The target was the flagellar basal body rod protein FlgB from Chlamydiia, possibly a single domain of it: MLSKLGHKNFTLLSKLLDLHSSRHRVHAQNIANVNTPNYRRREFKFNKALRNAMEGGTAAHYKSMQGWVDRPNNTPIRNNGNNVDIDMEMVSMQENSASYEIYSQLYTKRSQAVRSAIKGGM

The starting design was a 66-residue minibinder: MSDEELNKALQAFALAQADGGPPTSPEERKLYRRGLRLIKKAVAPDKTDEEIDAMDYEDILREIPR

This is the structural model for those sequences.
């Protein structure tokens, strides 16, 4: 009961760290290609995977979540065929890093609480 | 904060960011605010509700010990 929901939270946090790490790498790829002719920005999404995992409701569903890379058409295409907006990408990457750090700290606090319970439970 | 409340906070905060782009629907903004507020309480349990509401991202990170 307590361990099942605690395990779900631990698994969800771990997976969110992986997803945001992947998203960070996608932002970095876009930034590295800001002047690459015909390059189209990529976007890392996990909304469908997260909704499916929430409907399933188990740690295993959270563990199996996978994001995907999309190529949105929501920014202007420049004369060289590139649609990377460097200012927008940098802001988004910074926001993603902040979310990653929040999840990382929550994970660490959760891990410490589990360790204390195990030691005390002997 | 209970594991159930933490789970709801994580789901709300994660759903609000799952599409990767702002702005989101009114429902996603509400989930984001709720999730973020619960996360703030988790990292800063000694702060009043008014202090929690005033916290930004830098404040949240500053409250988390290494």
């Amino acid at each position: 009961m307590l361990s099942k929901l605690g395990h779900k939270n631990f698994t969800l946090l771990s997976k969110l760290l992986d997803l945001h790490s992947s998203r960070h790498r996608v932002h970095a790829q876009n930034i590295a290609n800001v002047n690459t002719p015909n390059y189209r920005r990529r976007e890392f999404k996990f909304n469908k995977a997260l909704r499916n995992a929430m409907e399933g409701g188990t740690a295993a569903h959270y563990k199996s979540m996978q994001g995907w890379v999309d190529r949105p058409n929501n920014t202007p295409i420049r004369n060289n065929g590139n649609n990377v907006d460097i200012d927008m990408e940098m802001v988004s990457m910074q926001e993603n890093s902040a979310s990653y750090e929040i999840y990382s700290q929550l994970y660490t606090k959760r891990s410490q609480a589990v360790r204390s319970a195990i030691k005390g439970g002997m | 904060m209970s594991d159930e409340e933490l789970n709801k906070a994580l789901q709300a905060f994660a759903l609000a960011q799952a599409d990767g782009g702002p702005p989101t629907s009114p429902e996603e903004r509400k989930l984001y605010r709720r999730g973020l507020r619960l996360i703030k309480k988790a990292v800063a349990p000694d702060k009043t509700d008014e202090e929690i509401d005033a916290m930004d991202y830098e404040d949240i990170l500053r409250e988390i010990p290494r």

The site was largely helical. The binder's first helix lay across target residues including L12, L13, L16, L50, M54 and Y103, ending near R23, F46 and N47. Its fourth helix covered the target from A98 to K109. All structures and binding outcomes described here were computed, and none was measured.

## Mutant 1

The first mutant was F13->Q/G20->H/V43->A. Binder F13, in the first helix, had rested on target S99 and Y103, while loop residue G20 had grazed target R23 and E43, and second-helix V43 had grazed target L106. Predicted affinity turned out far lower. No reliable binding arrangement emerged, so the loss could not be assigned to one edit.

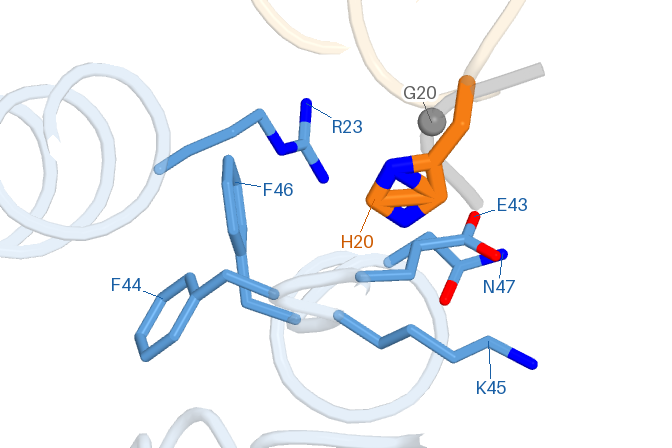
G20->H near target R23, E43 and F46, with the old side chain gray, the new one orange and target residues blue. The close-ups each come from a single predicted structure, whose polar contacts are dashed; the text goes by what most predictions agree on, which may be fewer bonds.

## Mutant 2

Q11->L replaced a first-helix glutamine that touched target M54 and hydrogen-bonded to Y62. The takeaway was that predicted binding held steady, and the edit was not kept. Leucine met target L12, L50, A53, M54 and Y62, so wider nonpolar contact may have offset the lost hydrogen bond.

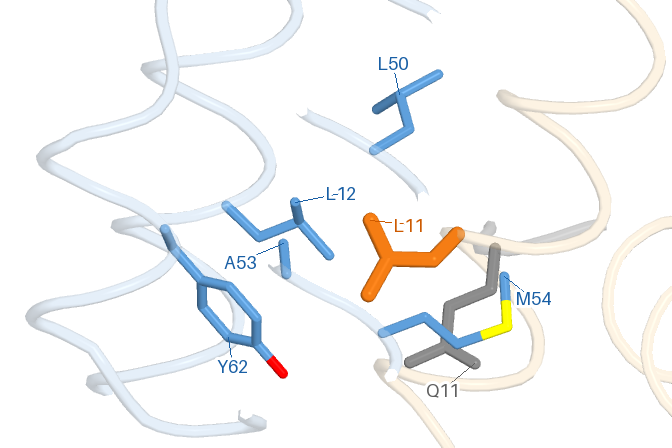
Q11->L beside target L12, L50, A53, M54 and Y62.

## Mutant 3

In F13->H/A18->S/Y57->L, binder F13 had lain against target S99 and Y103, and fourth-helix Y57 against A98 and I102. Binder A18, ending the first helix, had hydrogen-bonded through its backbone to target R23, F46 and N47. Modelled binding went up, and this became the best design so far. All three positions kept those partners, histidine added a hydrogen bond to target Y103, and binder D19 traded its bond to target N47 for a salt bridge with K45. The new polar pairings may have helped, although no edit was isolated.

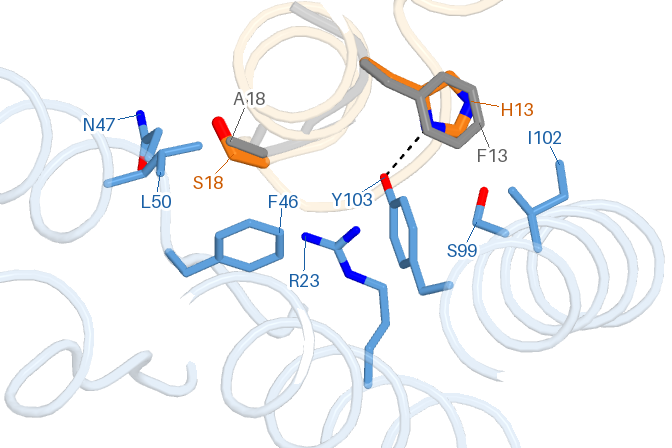
A18->S and F13->H with target R23, F46, N47, S99 and Y103.

## Mutant 4

E4->K/N7->K placed two lysines in the first helix, where E4 had brushed target L5 and N7 had touched L5 and hydrogen-bonded to N9. This variant's predicted engagement with the target faded. Binder K4 found no stable partner, and K7 reached target Y62 but sat close to target K8. Repulsion between like charges and the lost bond to N9 were plausible costs.

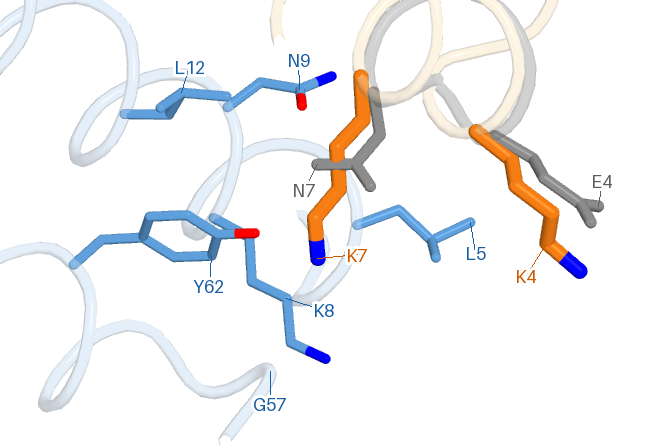
N7->K and E4->K near target L5, K8, N9 and Y62.

## Mutant 5

The binder was changed by Q17->M, at a first-helix glutamine that lay against target H20 and hydrogen-bonded to S99, Y103 and, through its backbone, R23. What followed was a predicted impairment. Methionine kept the backbone bond and touched target E95, but could not replace the amide's bonds to the two hydroxyl groups, which probably explained the loss.

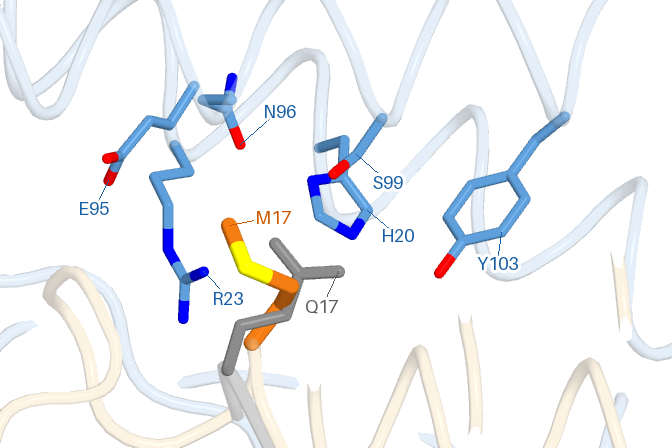
Q17->M among target H20, R23, E95, S99 and Y103.

## Mutant 6

H13->L/G21->T altered the histidine that contacted target S99 and Y103, and a loop glycine that only skimmed target R23. Computed affinity turned out higher, and both edits were carried forward. Binder L13 retained contact with target Y103 alone. Threonine settled against target R23 and N96 and formed hydrogen bonds with S92. Anchoring the loop was a plausible source of the gain, though the leucine may have shared in it.

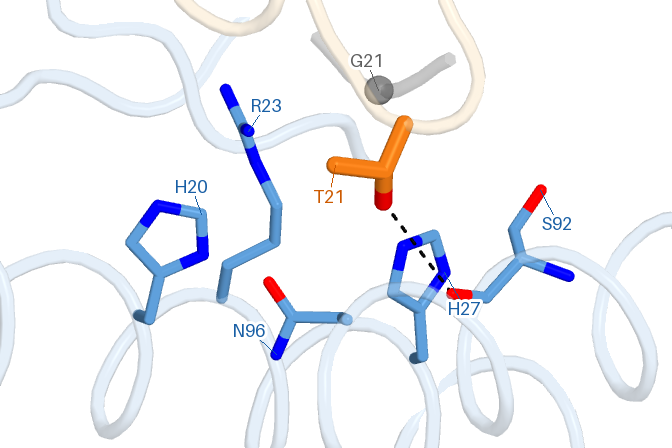
G21->T beside target R23, S92 and N96.

## Mutant 7

L10->W/Q17->S/P22->K came next. First-helix L10 had nestled against target N9, L12, L13 and Y103, Q17 had bonded to target R23, S99 and Y103, and loop residue P22 had touched target S92 and E95. In the prediction, binding deteriorated sharply, and the binder could not be placed with confidence. Tryptophan may have been too bulky, or serine too short to reach the glutamine's partners, but the causes could not be separated.

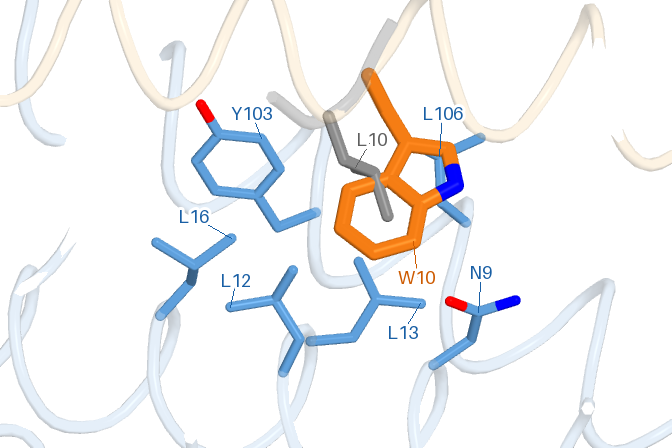
L10->W among target N9, L12, L13 and Y103.

## Mutant 8

A14->D/L61->H changed both contacting helices. Binder A14 had faced target L16 and L50, and binder L61 had covered target E101 and I102. Predicted binding went down steeply. The binder adopted a different pose, with its aspartate at target K8 and N9 and its histidine at M54 and G57. Burying a charge between leucines is costly and may have displaced it, although the histidine could also have contributed.

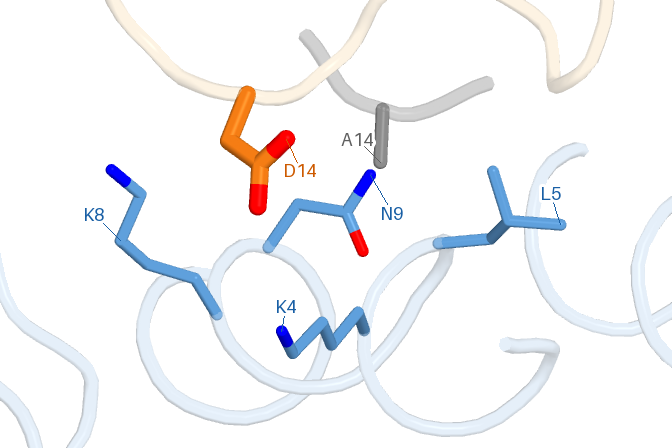
A14->D near target K4, L5, K8 and N9, with the old binder laid onto the new pose.

## Mutant 9

Q11->I/L13->Y/L15->M lay entirely in the first helix. Binder Q11 had contacted target M54 and Y62, binder L13 target Y103, and binder L15 target L50 and M54. The variant's modelled engagement faded markedly, and the pose shifted. Isoleucine reached the same patch as the earlier leucine, tyrosine stayed on target Y103, and methionine touched L50 and R51 but not M54. Binder D3 lost its hold on target S3, L5 and N9, suggesting that the new side chains together seated the helix less well.

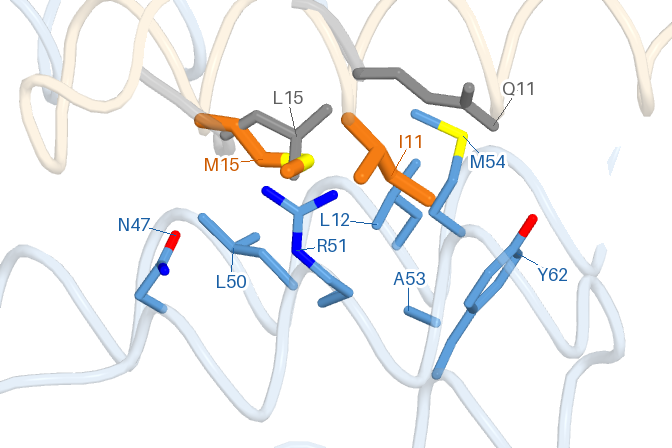
Q11->I and L15->M with target L12, L50, R51, M54 and Y62.

## Mutant 10

L13->F/Y32->R changed the leucine on target Y103 and a second-helix tyrosine at the fringe of target E95 and S99. A large impairment of binding was predicted. Phenylalanine still met target Y103, while arginine made no lasting contact. Binder A14 lost target L50, and D19 moved from target N47 to K45. These modest changes did not readily explain so large a drop.

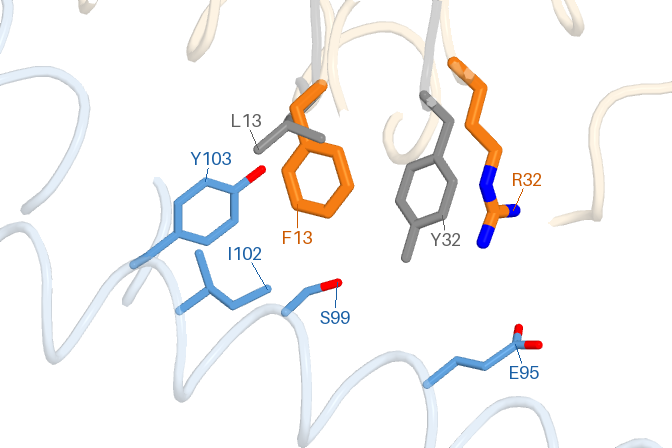
L13->F and Y32->R near target E95, S99, I102 and Y103.

## Mutant 11

T21->I/D46->K involved two loop residues. Binder T21 had leaned on target R23 and N96 and bonded to S92, whereas D46 had no regular partner. Predicted affinity turned out essentially unchanged, and neither edit was kept. Lysine stayed off the target. Isoleucine kept the backbone bond to target S92 and lay against R23, S92, E95 and N96, perhaps making up in packing for the missing hydroxyl.

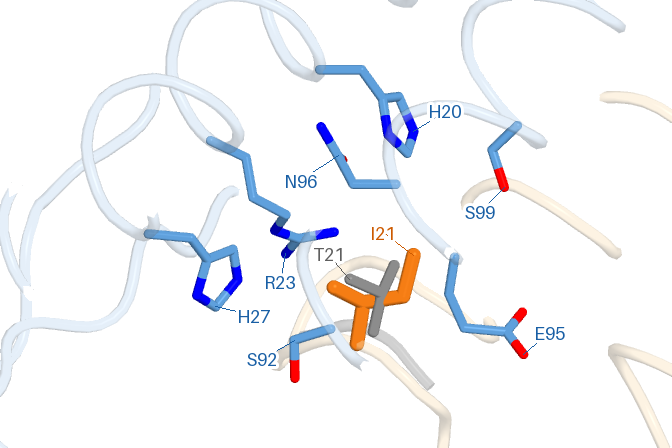
T21->I among target R23, S92, E95 and N96.

## Mutant 12

E4->S/T21->V replaced a first-helix glutamate touching target L5 and the same loop threonine at target R23, S92 and N96. The takeaway was a severe deterioration in computed binding. Serine held no contact, and valine only brushed target R41, E43 and S92. Having neither threonine's hydroxyl nor isoleucine's reach, valine may have failed to anchor the loop, but the loss of binder E4 could also have mattered.

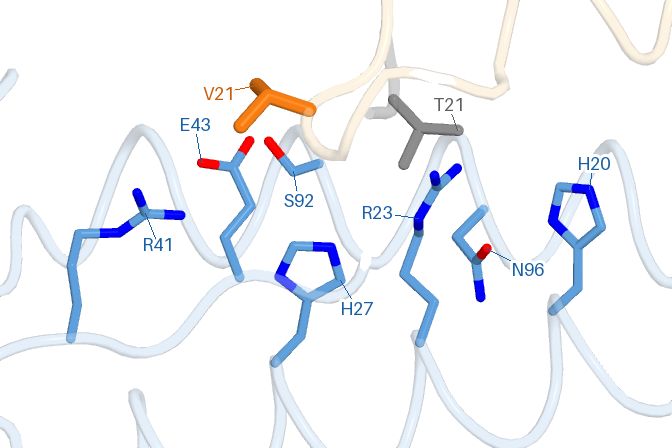
T21->V with target R23, R41, E43, S92 and N96.

## Mutant 13

N7->L removed the first-helix asparagine that touched target L5 and hydrogen-bonded to N9. Modelled binding stayed about where it was, so asparagine was retained. Leucine lay against target L5 and K8. The bond to N9 therefore seemed replaceable, which pointed to charge or the edit at binder E4 as the likelier problem in mutant 4.

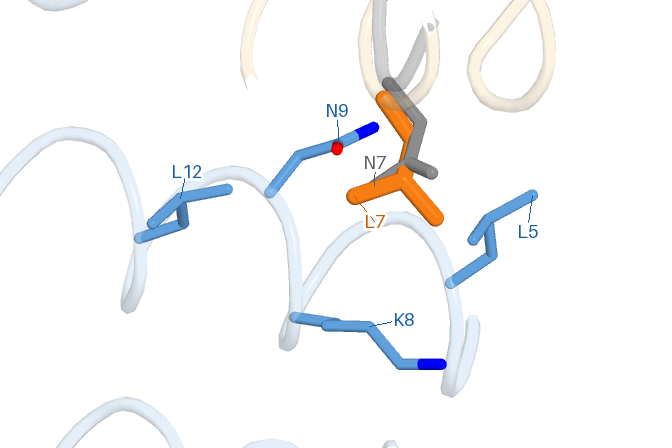
N7->L beside target L5, K8 and N9.

## Mutant 14

In D3->G/S18->V/G20->R, first-helix D3 had contacted target S3, L5 and N9 and formed a salt bridge with R110. Binder S18 had made backbone bonds to target R23, F46 and N47, and G20 had lain at the edge of target R23 and E43. Predicted engagement fell away drastically, leaving no trustworthy pose. Losing the salt bridge, crowding the helix end with a branched valine, or bringing arginine near target R23 could each have been responsible.

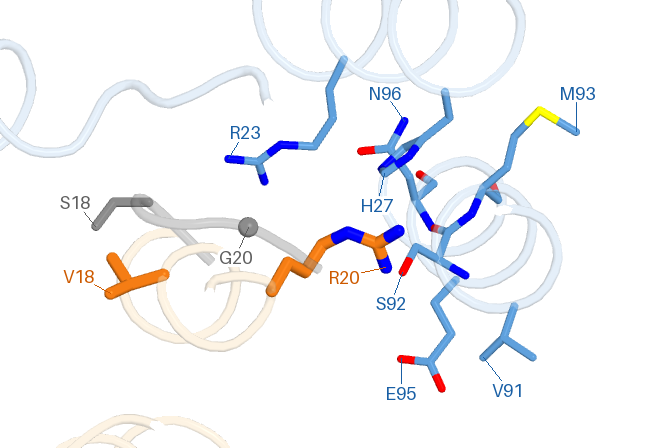
S18->V and G20->R near target R23, H27, S92 and E95, with the variant laid onto the earlier design's pose.

## Mutant 15

The binder was changed by P65->R, at the end of the fourth helix, where proline had made only glancing contact with target Q105 and K109. What followed was a large predicted enhancement, giving a new best design so far. Arginine lay against target Q105, as binder L61 now did too, while binder L57 regained target I102 and T21 reached target E95. No new salt bridge appeared. Since proline lacks a backbone amide hydrogen, replacing it may have steadied the helix end and improved its packing.

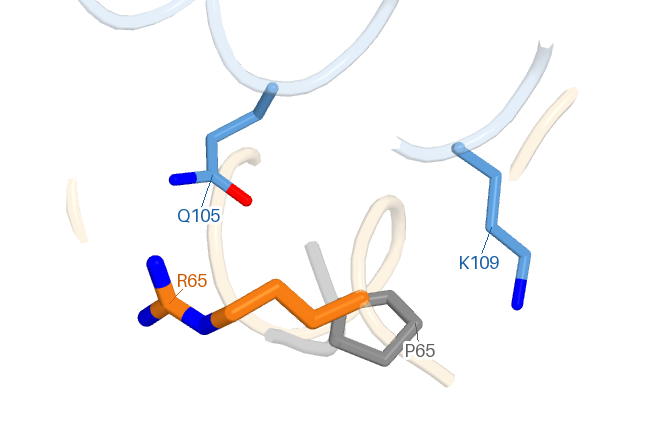
P65->R beside target Q105 and K109.

## Mutant 16

R66->L altered the binder's last residue, whose backbone hydrogen-bonded to target K109. Computed affinity turned out about the same, and the edit was not adopted. Leucine made the same bond, as expected for a contact that needed no particular side chain.

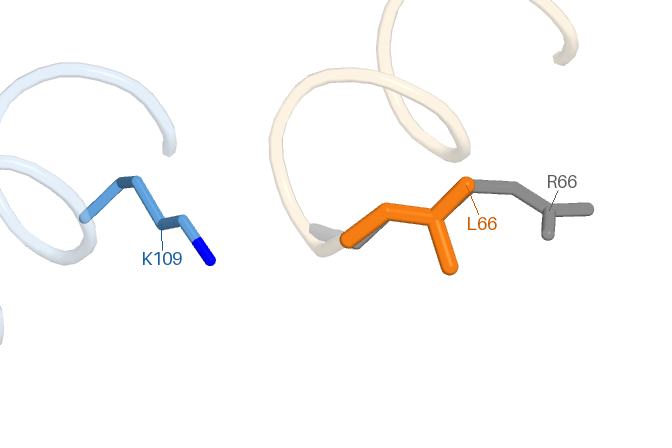
R66->L beside target K109.

## Mutant 17

I64->S replaced a fourth-helix isoleucine seated on target Q105 and L106. In the model, binding deteriorated. Serine gained a backbone bond to target K109 but lost both packing contacts, and binder L57 slipped off target I102. A small polar residue probably left this nonpolar surface poorly covered.

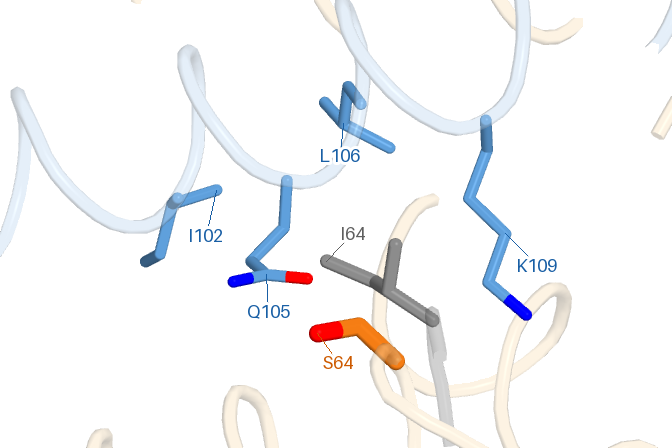
I64->S with target I102, Q105, L106 and K109.

## Mutant 18

L13->F, now alone, exchanged the first-helix leucine on target Y103 for the original phenylalanine. Predicted binding went down. The ring touched target S99, I102 and Y103, yet binder Q17 lost its hydrogen bond to Y103, T21 lost one to target S92, and A14 left target L50. The larger side chain apparently gained contacts at its neighbours' expense.

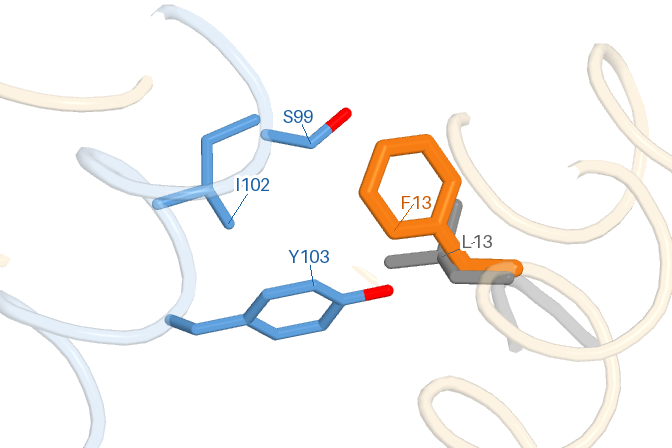
L13->F among target S99, I102 and Y103.

## The final design and the target's preferences

The best design overall was mutant 15, carrying F13->L/A18->S/G21->T/Y57->L/P65->R. It was predicted to bind far better than the start, with a confidently modelled interface.

Its sequence was: MSDEELNKALQALALAQSDGTPPTSPEERKLYRRGLRLIKKAVAPDKTDEEIDAMDLEDILREIRR

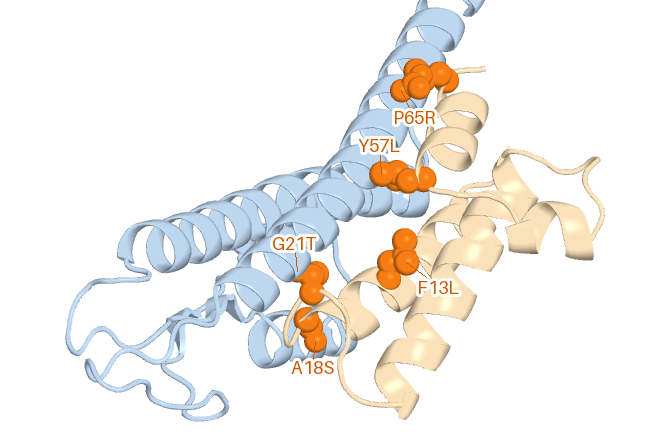
The final complex, with the target pale blue, the binder pale orange and side chains that differ from the start as orange spheres.

The predictions favored a mostly nonpolar first-helix face, with binder L10, A14 and L15 covering target L12, L13, L16, L50 and M54. Against target Y103, leucine was preferred to phenylalanine at binder position 13, beside a glutamine at 17 that bonded to target S99 and Y103. Small residues at 18 supported backbone bonds to target R23, F46 and N47, and threonine or isoleucine at 21 held the loop near target S92. On the fourth helix, they favored nonpolar residues at 57, 61 and 64 over target I102, Q105 and L106, and arginine over proline at 65. Binder positions 7, 11 and 66 tolerated leucine without predicted gain.

The clearest things to avoid were methionine at binder position 17, serine at 64 and phenylalanine at 13. Evidence from combined edits also argued, less firmly, against lysine near target K8, charge at binder position 14, tryptophan at 10, valine at 21, and replacing binder D3, E4, G20 or Y32.